# Nanobody mutants against a Mollicutes HIT family protein

Target, a HIT family protein from Mollicutes: MDCIFCKIINNEIPSYKVYENDSVYSFLDIQPASEGHCVVIPKKHFKNFSECDDKYLQEIAIAKKQIVKILKDKLDPKGFNYLSNQEAIAGQSVFHYHEHIIPKYKENEGFNLSANRVEMKDVQSVYESLK

Starting nanobody (numbered sequentially along the chain): EVQLVESGGGLVRAGGSLRLSCAASLRGLDIDSIVFGWFRQDPGKEREFVAAIWASYDPASYPDSVKGRFTISKDNARNAVYLQMNNLKPEDTAVYYCAVFDINRYSSDSPYYWGQGTQVTVSS

Predicted structure:
């Protein structure tokens, strides 16, 4: 498999490992948004969140809690953002399902979110469309 | 255009050492997105991973078969990567290939750029 995250799991591309178990691998992002920015991946290749098997989703969720404990203990961040991008339009550049854990230390530093709101249907109309 | 040229191969006795060099022309690539690698191949077998290092970062990787004996290094000023091979064994005999993996091109069928290879022969 020519996926970069698969190669990291197999030690063919070096990484700074943060956490590993039978199902999950996590490593420091090499272009971090903040100190301690980690990437958390299943050890089996799934393209994105939607395609990832439930077993691996459960293991990812549990592992994220353990990684957050490590980050809190060692780096003392004041908060966290969790992010997973699905499809190129939403910013996915590596098509191996991954979760970002991004520590936050101060307001307006590191990773900041904003929305460019456009005209939208009202919430009630959207709700009716989901039925 | 990416070009990779290996040198430093040859015949050496078991227990000896060789240093392979790879001159890389990486114009147009983002150096922060580049992993240098060495692979080797015996006739009739698949290429085997030997060593990798990020161009801009410190971590390096090795399989157990060469760990402790081989060291990959880089000289970014010269766009060169090296493989120091110590305590060579007959099973290290192979054609050695320099490789570049560009993480910005991982979605292609083959995200690696390859050199033409250099022969290393380790005699008993």
């Amino acid at each position: 498999m020519d996926c970069i995250f698969c190669k990291i799991i197999n030690n063919e591309i070096p990484s700074y490992k943060v956490y590993e178990n039978d199902s999950v691998y996590s490593f420091l992002d090499i272009q971090p948004a903040s100190e301690g920015h980690c990437v958390v991946i299943p050890k089996k290749h799934f393209k994105n969140f939607s395609e990832c098997d439930d077993k691996y989703l459960q293991e990812i969720a549990i592992a994220k809690k353990q990684i957050v404990k490590i980050l809190k203990d060692k780096l003392d961040p004041k908060g966290f953002n969790y992010l997973s991008n699905q499809e190129a339009i939403a910013g996915q550049s590596v098509f191996h399902y991954h979760e970002h854990i991004i520590p936050k230390y101060k307001e307006n530093e590191g990773f900041n979110l904003s929305a460019n709101r456009v005209e939208m249907k009202d919430v009630q109309s959207v709700y009716e469309s989901l039925k | 255009e990416v070009q990779l040229v290996e040198s430093g191969g040859g015949l050496v006795r078991a227990g000896g050492s060789l240093r392979l060099s790879c001159a890389a022309s990486l114009r147009g690539l983002d150096i922060d997105s580049i992993v240098f690698g060495w692979f080797r191949q015996d006739p009739g077998k698949e290429r085997e991973f030997v060593a990798a290092i990020w161009a801009s970062y410190d971590p390096a990787s090795y399989p157990d078969s060469v760990k402790g004996r081989f060291t990959i290094s880089k000289d970014n000023a010269r766009n060169a990567v090296y493989l120091q091979m110590n305590n060579l064994k007959p099973e290290d005999t192979a054609v050695y290939y320099c490789a570049v993996f560009d993480i910005n091109r991982y979605s292609s069928d083959s995200p690696y750029y390859w050199g033409q290879g250099t022969q290393v022969t380790v005699s008993s």

All structures and effects on binding described here were computed, and none was measured in an experiment.

Mutant 1. With Y57D and S61A, both in CDR2, the nanobody was predicted to bind much more weakly than the starting design, the first baseline. Tyr57 had packed against target Ile30, while Ser61 had hydrogen-bonded to target Asn11 and rested against Pro14. The mutant had no reliable pose. Aspartate is a poor partner for isoleucine and alanine lacks a hydroxyl, so either change could have been responsible.

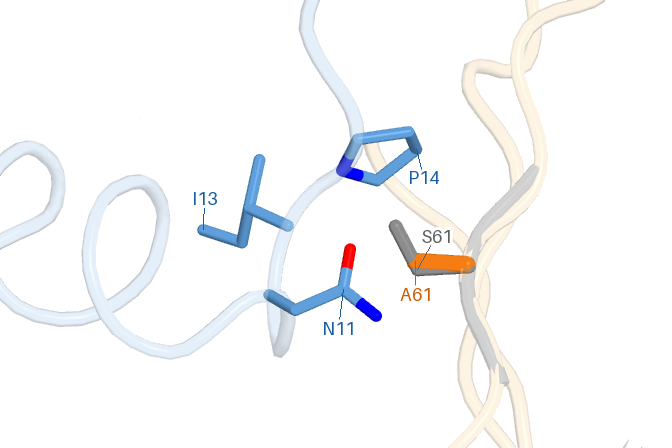
S61A overlaid on the earlier pose near Asn11, Ile13 and Pro14, with the old side chain gray, the new one orange and target residues blue. The close-ups each come from a single predicted structure, whose polar contacts are dashed; a bond that most other predictions lack is treated as absent in the text.

Mutant 2. D58E in CDR2 and Y112I in CDR3 weakened predicted binding. Tyr112 had packed on and hydrogen-bonded to target Lys7, whereas Ile112 made no lasting contact. Position 58 went from grazing target Tyr16 to bonding with it through its own backbone. The pose also shifted, rearranging CDR3 contacts, so the loss at Lys7 was only one possible cause.

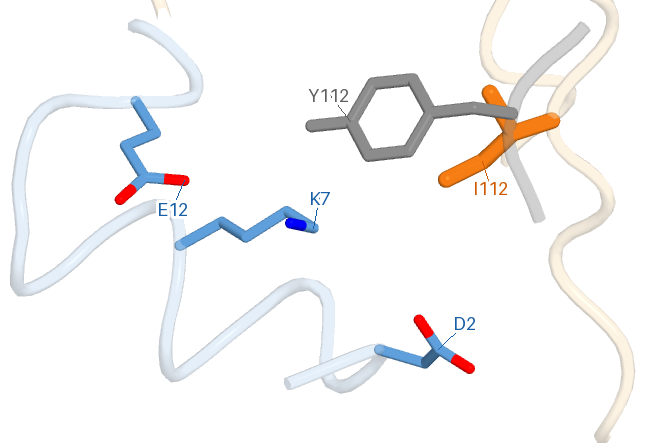
Y112I beside target Asp2, Lys7 and Glu12.

Mutant 3. The CDR2 pair A52I and I53W was predicted to bind far more weakly. Both original residues had only brushed target Pro14, and Ala52 also Glu12. No dependable pose emerged. The larger side chains may have crowded the interface or distorted the loop carrying the nanobody's Trp54, which lay against target Ile13, Pro14 and Ile30.

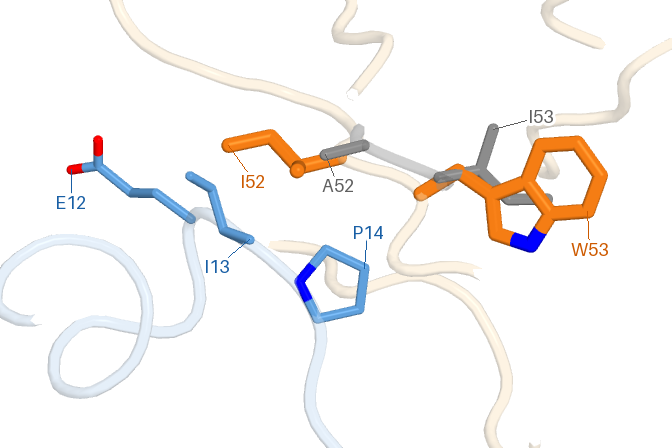
A52I and I53W overlaid on the earlier pose near target Glu12, Ile13 and Pro14.

Mutant 4. A60T in CDR2 and F101L in CDR3 gave tighter predicted binding, and this mutant became the baseline. Position 60 hardly touched target Pro14 before or after. Leu101 kept the phenylalanine's packing on target Lys7 and Ile13 but not on Ile4. Elsewhere, the nanobody's Tyr106 and Pro111 lost contacts, and its Asp109 approached the like-charged target Asp2. The contacts did not explain the improvement.

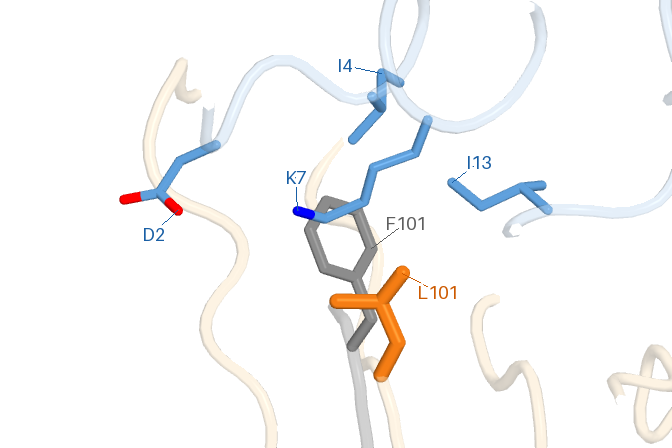
F101L among target Asp2, Ile4, Lys7 and Ile13.

Mutant 5. Much weaker binding was predicted for D58I in CDR2 with S107E in CDR3. Asp58 had only skimmed target Tyr16, and Ser107 target Ser93, yet the mutant could not be placed with confidence. Such light contacts offered little explanation, although a branched hydrophobic residue or a new charge might have altered either loop's shape.

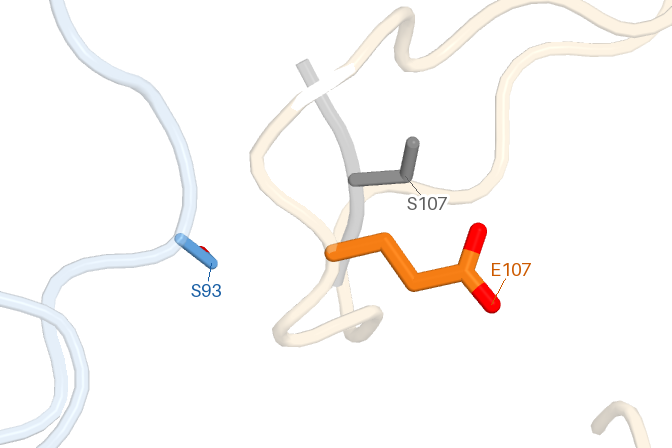
S107E near target Ser93.

Mutant 6. Combining D32T in CDR1 with S61Y in CDR2 sharply weakened predicted binding. Asp32 had been only marginally in contact with target Gln31, but Ser61 had sat closely against target Asn11 and Pro14. The resulting pose was uncertain. A tyrosine ring may have been too large for the serine's place, though neither change was tested alone.

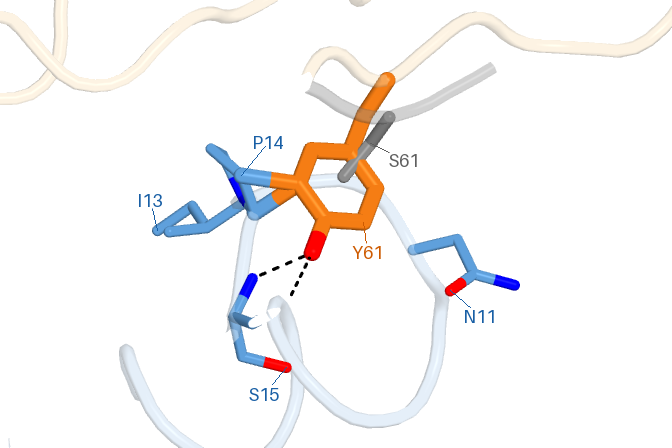
S61Y overlaid on the earlier pose near target Asn11, Ile13, Pro14 and Ser15.

Mutant 7. A52V in CDR2, with R105T and S108P in CDR3, was predicted to bind far more weakly. In the baseline, Ala52 packed on target Pro14, Arg105 hydrogen-bonded to target Gln31 and through its backbone to Ser93, and Ser108 grazed target Asp2. No trustworthy pose remained. As in mutant 3, a branched residue at 52 may have lacked room, but the shorter Thr105 and rigid Pro108 were also possible causes.

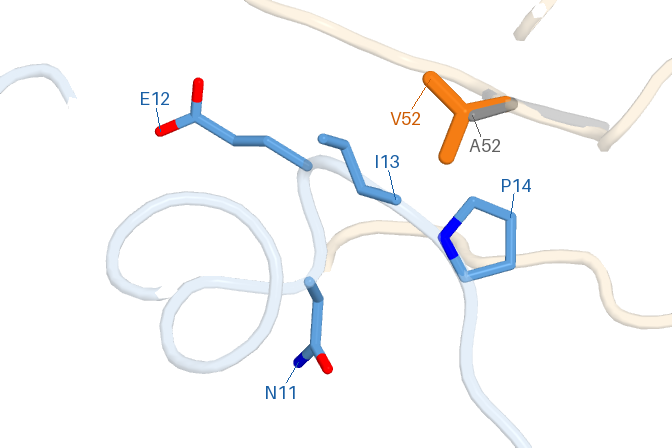
A52V overlaid on the earlier pose near target Asn11, Glu12, Ile13 and Pro14.

Mutant 8. Three CDR3 changes, L101H, I103V and R105F, made the nanobody bind more tightly in the prediction, and all were carried into the new baseline. Phe105 gave up the arginine's hydrogen bonds and packed against target Ile4, Phe5, Ile8, Phe27, Asp29 and Ile30. Burying a ring in this largely hydrophobic pocket was the likeliest source of the gain, although it was not isolated. Val103 still packed on target Ile4 and Ile13, while His101 kept Ile13 but left Lys7. The nanobody also gained contacts from Tyr57 and Asp58 to target Tyr16, and from Tyr106 to target Asp29.

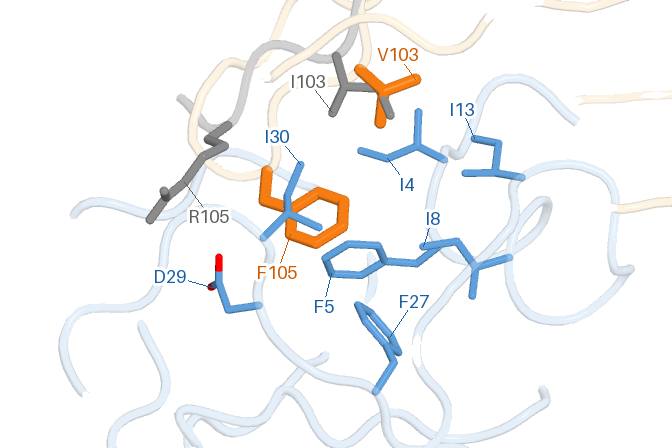
R105F and I103V, with the old binder overlaid on the new pose, among target Ile4, Phe5, Ile8, Ile13, Phe27, Asp29 and Ile30.

Mutant 9. Predicted binding became much weaker with V103T and F105S in CDR3. Ser105 held none of the phenylalanine's contacts, and Thr103 kept target Ile4 but lost Ile13. The contacts just gained with target Tyr16 and Asp29 disappeared too. Both changes put hydroxyls where nonpolar groups had been, supporting the inference that this part of the target favored hydrophobic side chains.

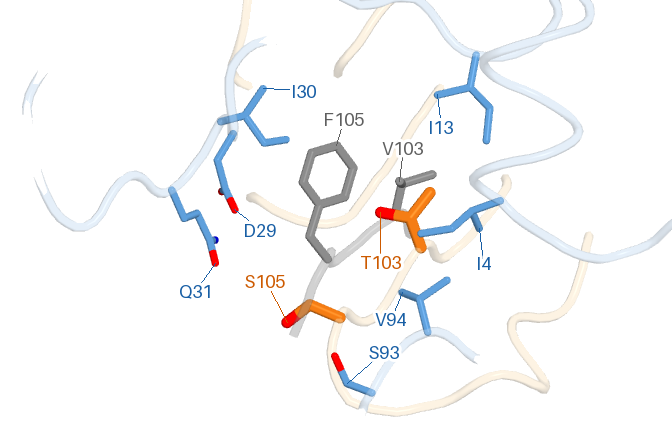
F105S and V103T with target Ile4, Ile13, Asp29, Ile30, Gln31, Ser93 and Val94.

Mutant 10. T60L in CDR2 with Y106R in CDR3 was predicted to bind more tightly and replaced the baseline. Tyr106 had hydrogen-bonded to target Asp29 and packed against it, Gln31 and His100. Arg106 instead formed a salt bridge with Asp29 and a hydrogen bond to the Gln31 backbone, keeping the main-chain bond to Ser93. Charge pairing plausibly drove the gain, since Leu60, like the threonine, scarcely reached target Pro14. The nanobody's Ser61 lost its bond to the target Asn11 side chain.

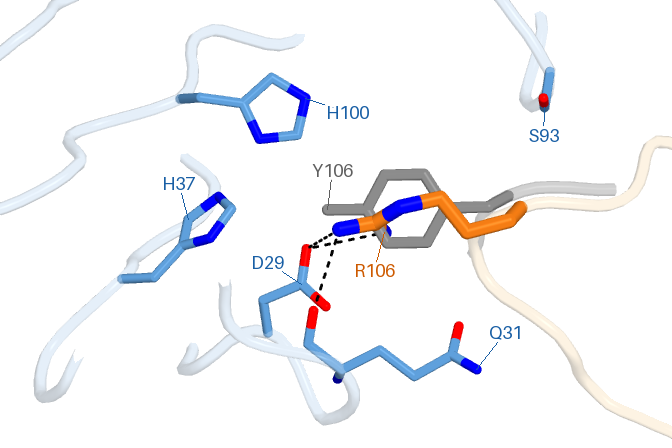
Y106R among target Asp29, Gln31, His37, Ser93 and His100.

Mutant 11. W54L and L60I in CDR2, together with H101W in CDR3, led to far weaker predicted binding. Trp54 had covered target Ile13, Pro14 and Ile30 and hydrogen-bonded to the Pro14 backbone, a combination that leucine cannot supply. Leu60 had been peripheral, and His101 had packed on target Ile13, where tryptophan may have been too bulky. With no reliable pose, these explanations stayed tentative.

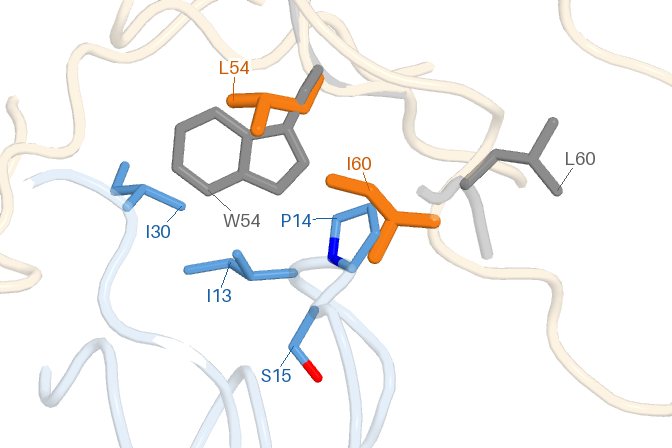
W54L and L60I overlaid on the earlier pose near target Ile13, Pro14, Ser15 and Ile30.

Mutant 12. The mutant carrying S33F in CDR1 and H101L and S110V in CDR3 was predicted to bind more weakly. Each new residue added contact with the target: Phe33 reached Gln31, Leu101 touched Lys7 as well as Ile13, and Val110 packed on Ile4 and made a backbone hydrogen bond with Asp2. However, the nanobody's Phe105 lost target Ile8 and Phe27, and its Tyr62 lost a backbone bond to target Asn11. Gains at the edge apparently did not make up for looser seating in the pocket.

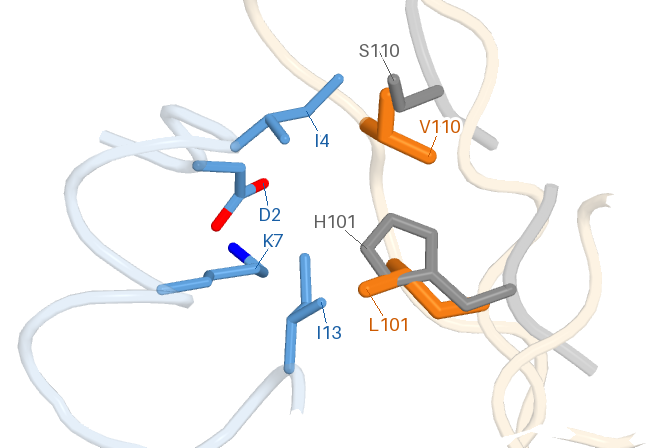
H101L and S110V near target Asp2, Ile4, Lys7 and Ile13.

Mutant 13. For S108D and D109R in CDR3, the prediction was much weaker binding. Asp108 packed on target Phe95 and bonded to its backbone, where serine had barely reached, and position 109 had no stable contact either way. Meanwhile, the nanobody's Tyr57, Tyr62 and Phe105 lost target Tyr16, Asn11 and Phe27, respectively. Rearranging the loop's charges may have disturbed the wider fit.

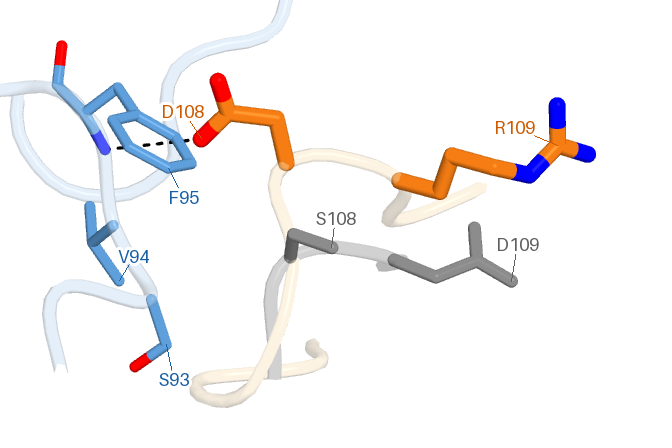
S108D and D109R near target Ser93, Val94 and Phe95.

Mutant 14. P59T in CDR2 and S107L in CDR3 greatly weakened predicted binding. Thr59 kept the proline's packing on target Pro14, Ser15 and Tyr16 and added a hydrogen bond to Tyr16, but neighboring Tyr57 and Asp58 lost their hold on that residue. Position 107 remained on the fringe of target Ser93. The proline's rigidity may have shaped CDR2, though the contacts only partly explained so large a drop.

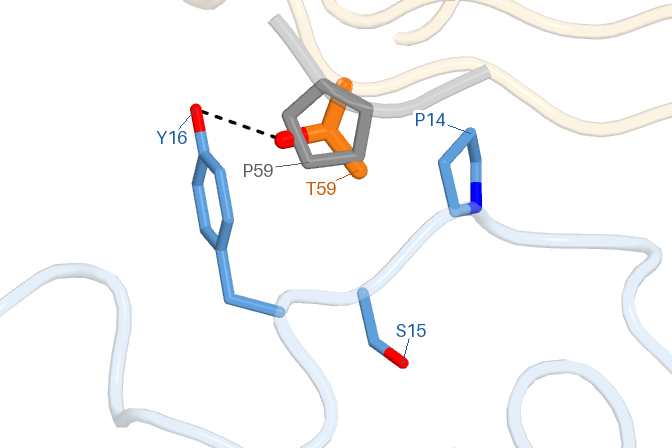
P59T against target Pro14, Ser15 and Tyr16.

Mutant 15. With Y57D in CDR2 and R106S in CDR3, the nanobody was expected to bind far more weakly. Ser106 merely brushed target Ser93, losing the salt bridge to Asp29 and the bond to Gln31. Asp57 hydrogen-bonded to target Tyr16 but lacked the tyrosine's packing on Ile30. The result fitted a role for the arginine's length and charge, but Y57D had also been in the much weaker mutant 1 and may have contributed.

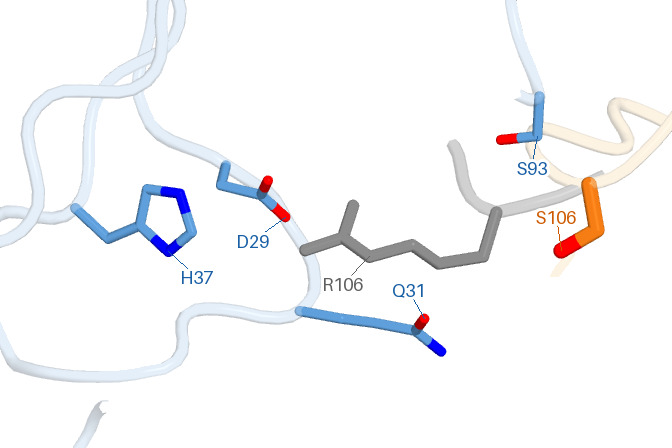
R106S near target Asp29, Gln31, His37 and Ser93.

Mutant 16. The two CDR2 changes W54M and P59M were predicted to make binding much weaker. Met54 retained only packing on target Pro14, losing Ile13, Ile30 and the backbone hydrogen bond. Met59 still touched target Ser15 and Tyr16, but both it and the nanobody's Ser61 left Pro14. Flexible hydrophobic chains seemed to be poor substitutes for the two rings.

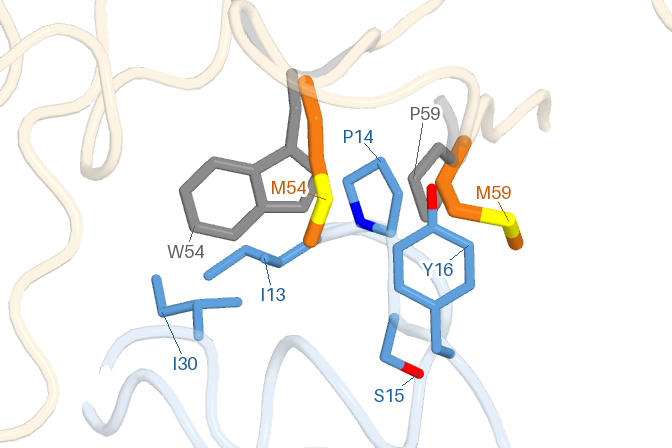
W54M and P59M with target Ile13, Pro14, Ser15, Tyr16 and Ile30.

Mutant 17. F36Y in CDR1, plus H101L and S108D in CDR3, gave weaker predicted binding. Position 36 made no steady contact as either residue, Leu101 again added target Lys7, and position 108 moved from the edge of target Ser93 and Phe95 to that of Asp2. The pose shifted, separating the nanobody's Trp54 from target Ile30 and its Tyr57 and Asp58 from target Tyr16. These losses probably outweighed the new contacts.

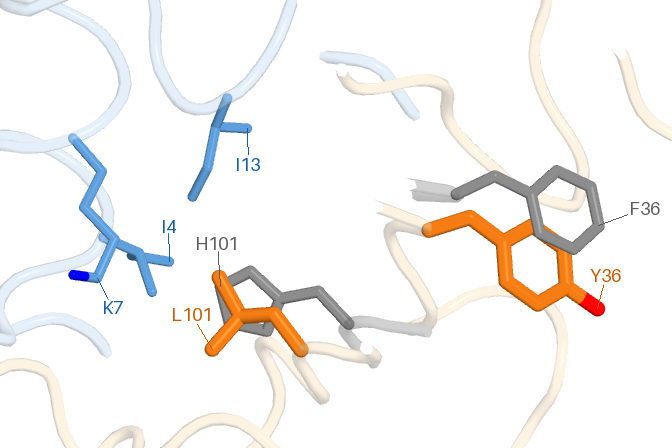
H101L and F36Y with target Ile4, Lys7 and Ile13.

The best design overall was mutant 10, which differed from the start by A60L, F101H, I103V, R105F and Y106R. It had a confidently modelled interface and was predicted to bind much more tightly than the starting nanobody.

Final sequence: EVQLVESGGGLVRAGGSLRLSCAASLRGLDIDSIVFGWFRQDPGKEREFVAAIWASYDPLSYPDSVKGRFTISKDNARNAVYLQMNNLKPEDTAVYYCAVHDVNFRSSDSPYYWGQGTQVTVSS

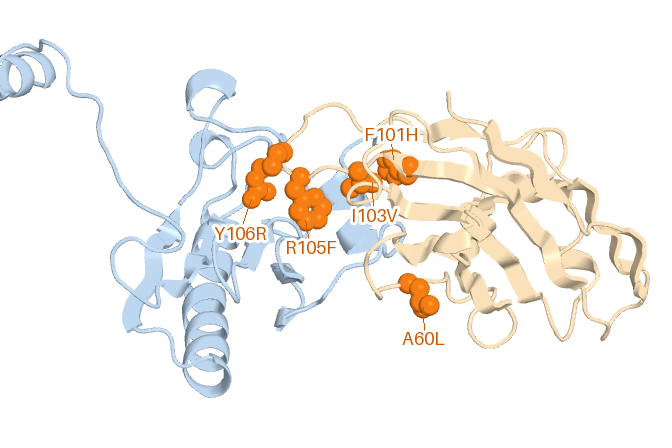
The final complex, with the target pale blue, the nanobody pale orange and side chains that differ from the start as orange spheres.

The predictions favored a CDR3 with an aromatic ring at 105, filling the target pocket around Ile4, Phe5, Ile8, Phe27 and Ile30, and an arginine at 106 pairing with target Asp29. Beside them, a small hydrophobic residue at 103 and a mid-sized histidine at 101 covered target Ile13.

In CDR2, they favored keeping Trp54 and Tyr57 for broad packing around target Ile30, a rigid Pro59 against target Pro14 to Tyr16, and small residues at 52 and 61. Ser61, framework Phe49 and the backbone of framework Tyr62 held target Asn11.

The changes to avoid, judged from mutants that always carried several at once, were small polar residues at 105 or 106, loss of the rings at 54, 57 or 59, and added bulk at 52 or 61. Extra peripheral contacts did not improve predicted binding when they came with looser packing by Phe105 or CDR2.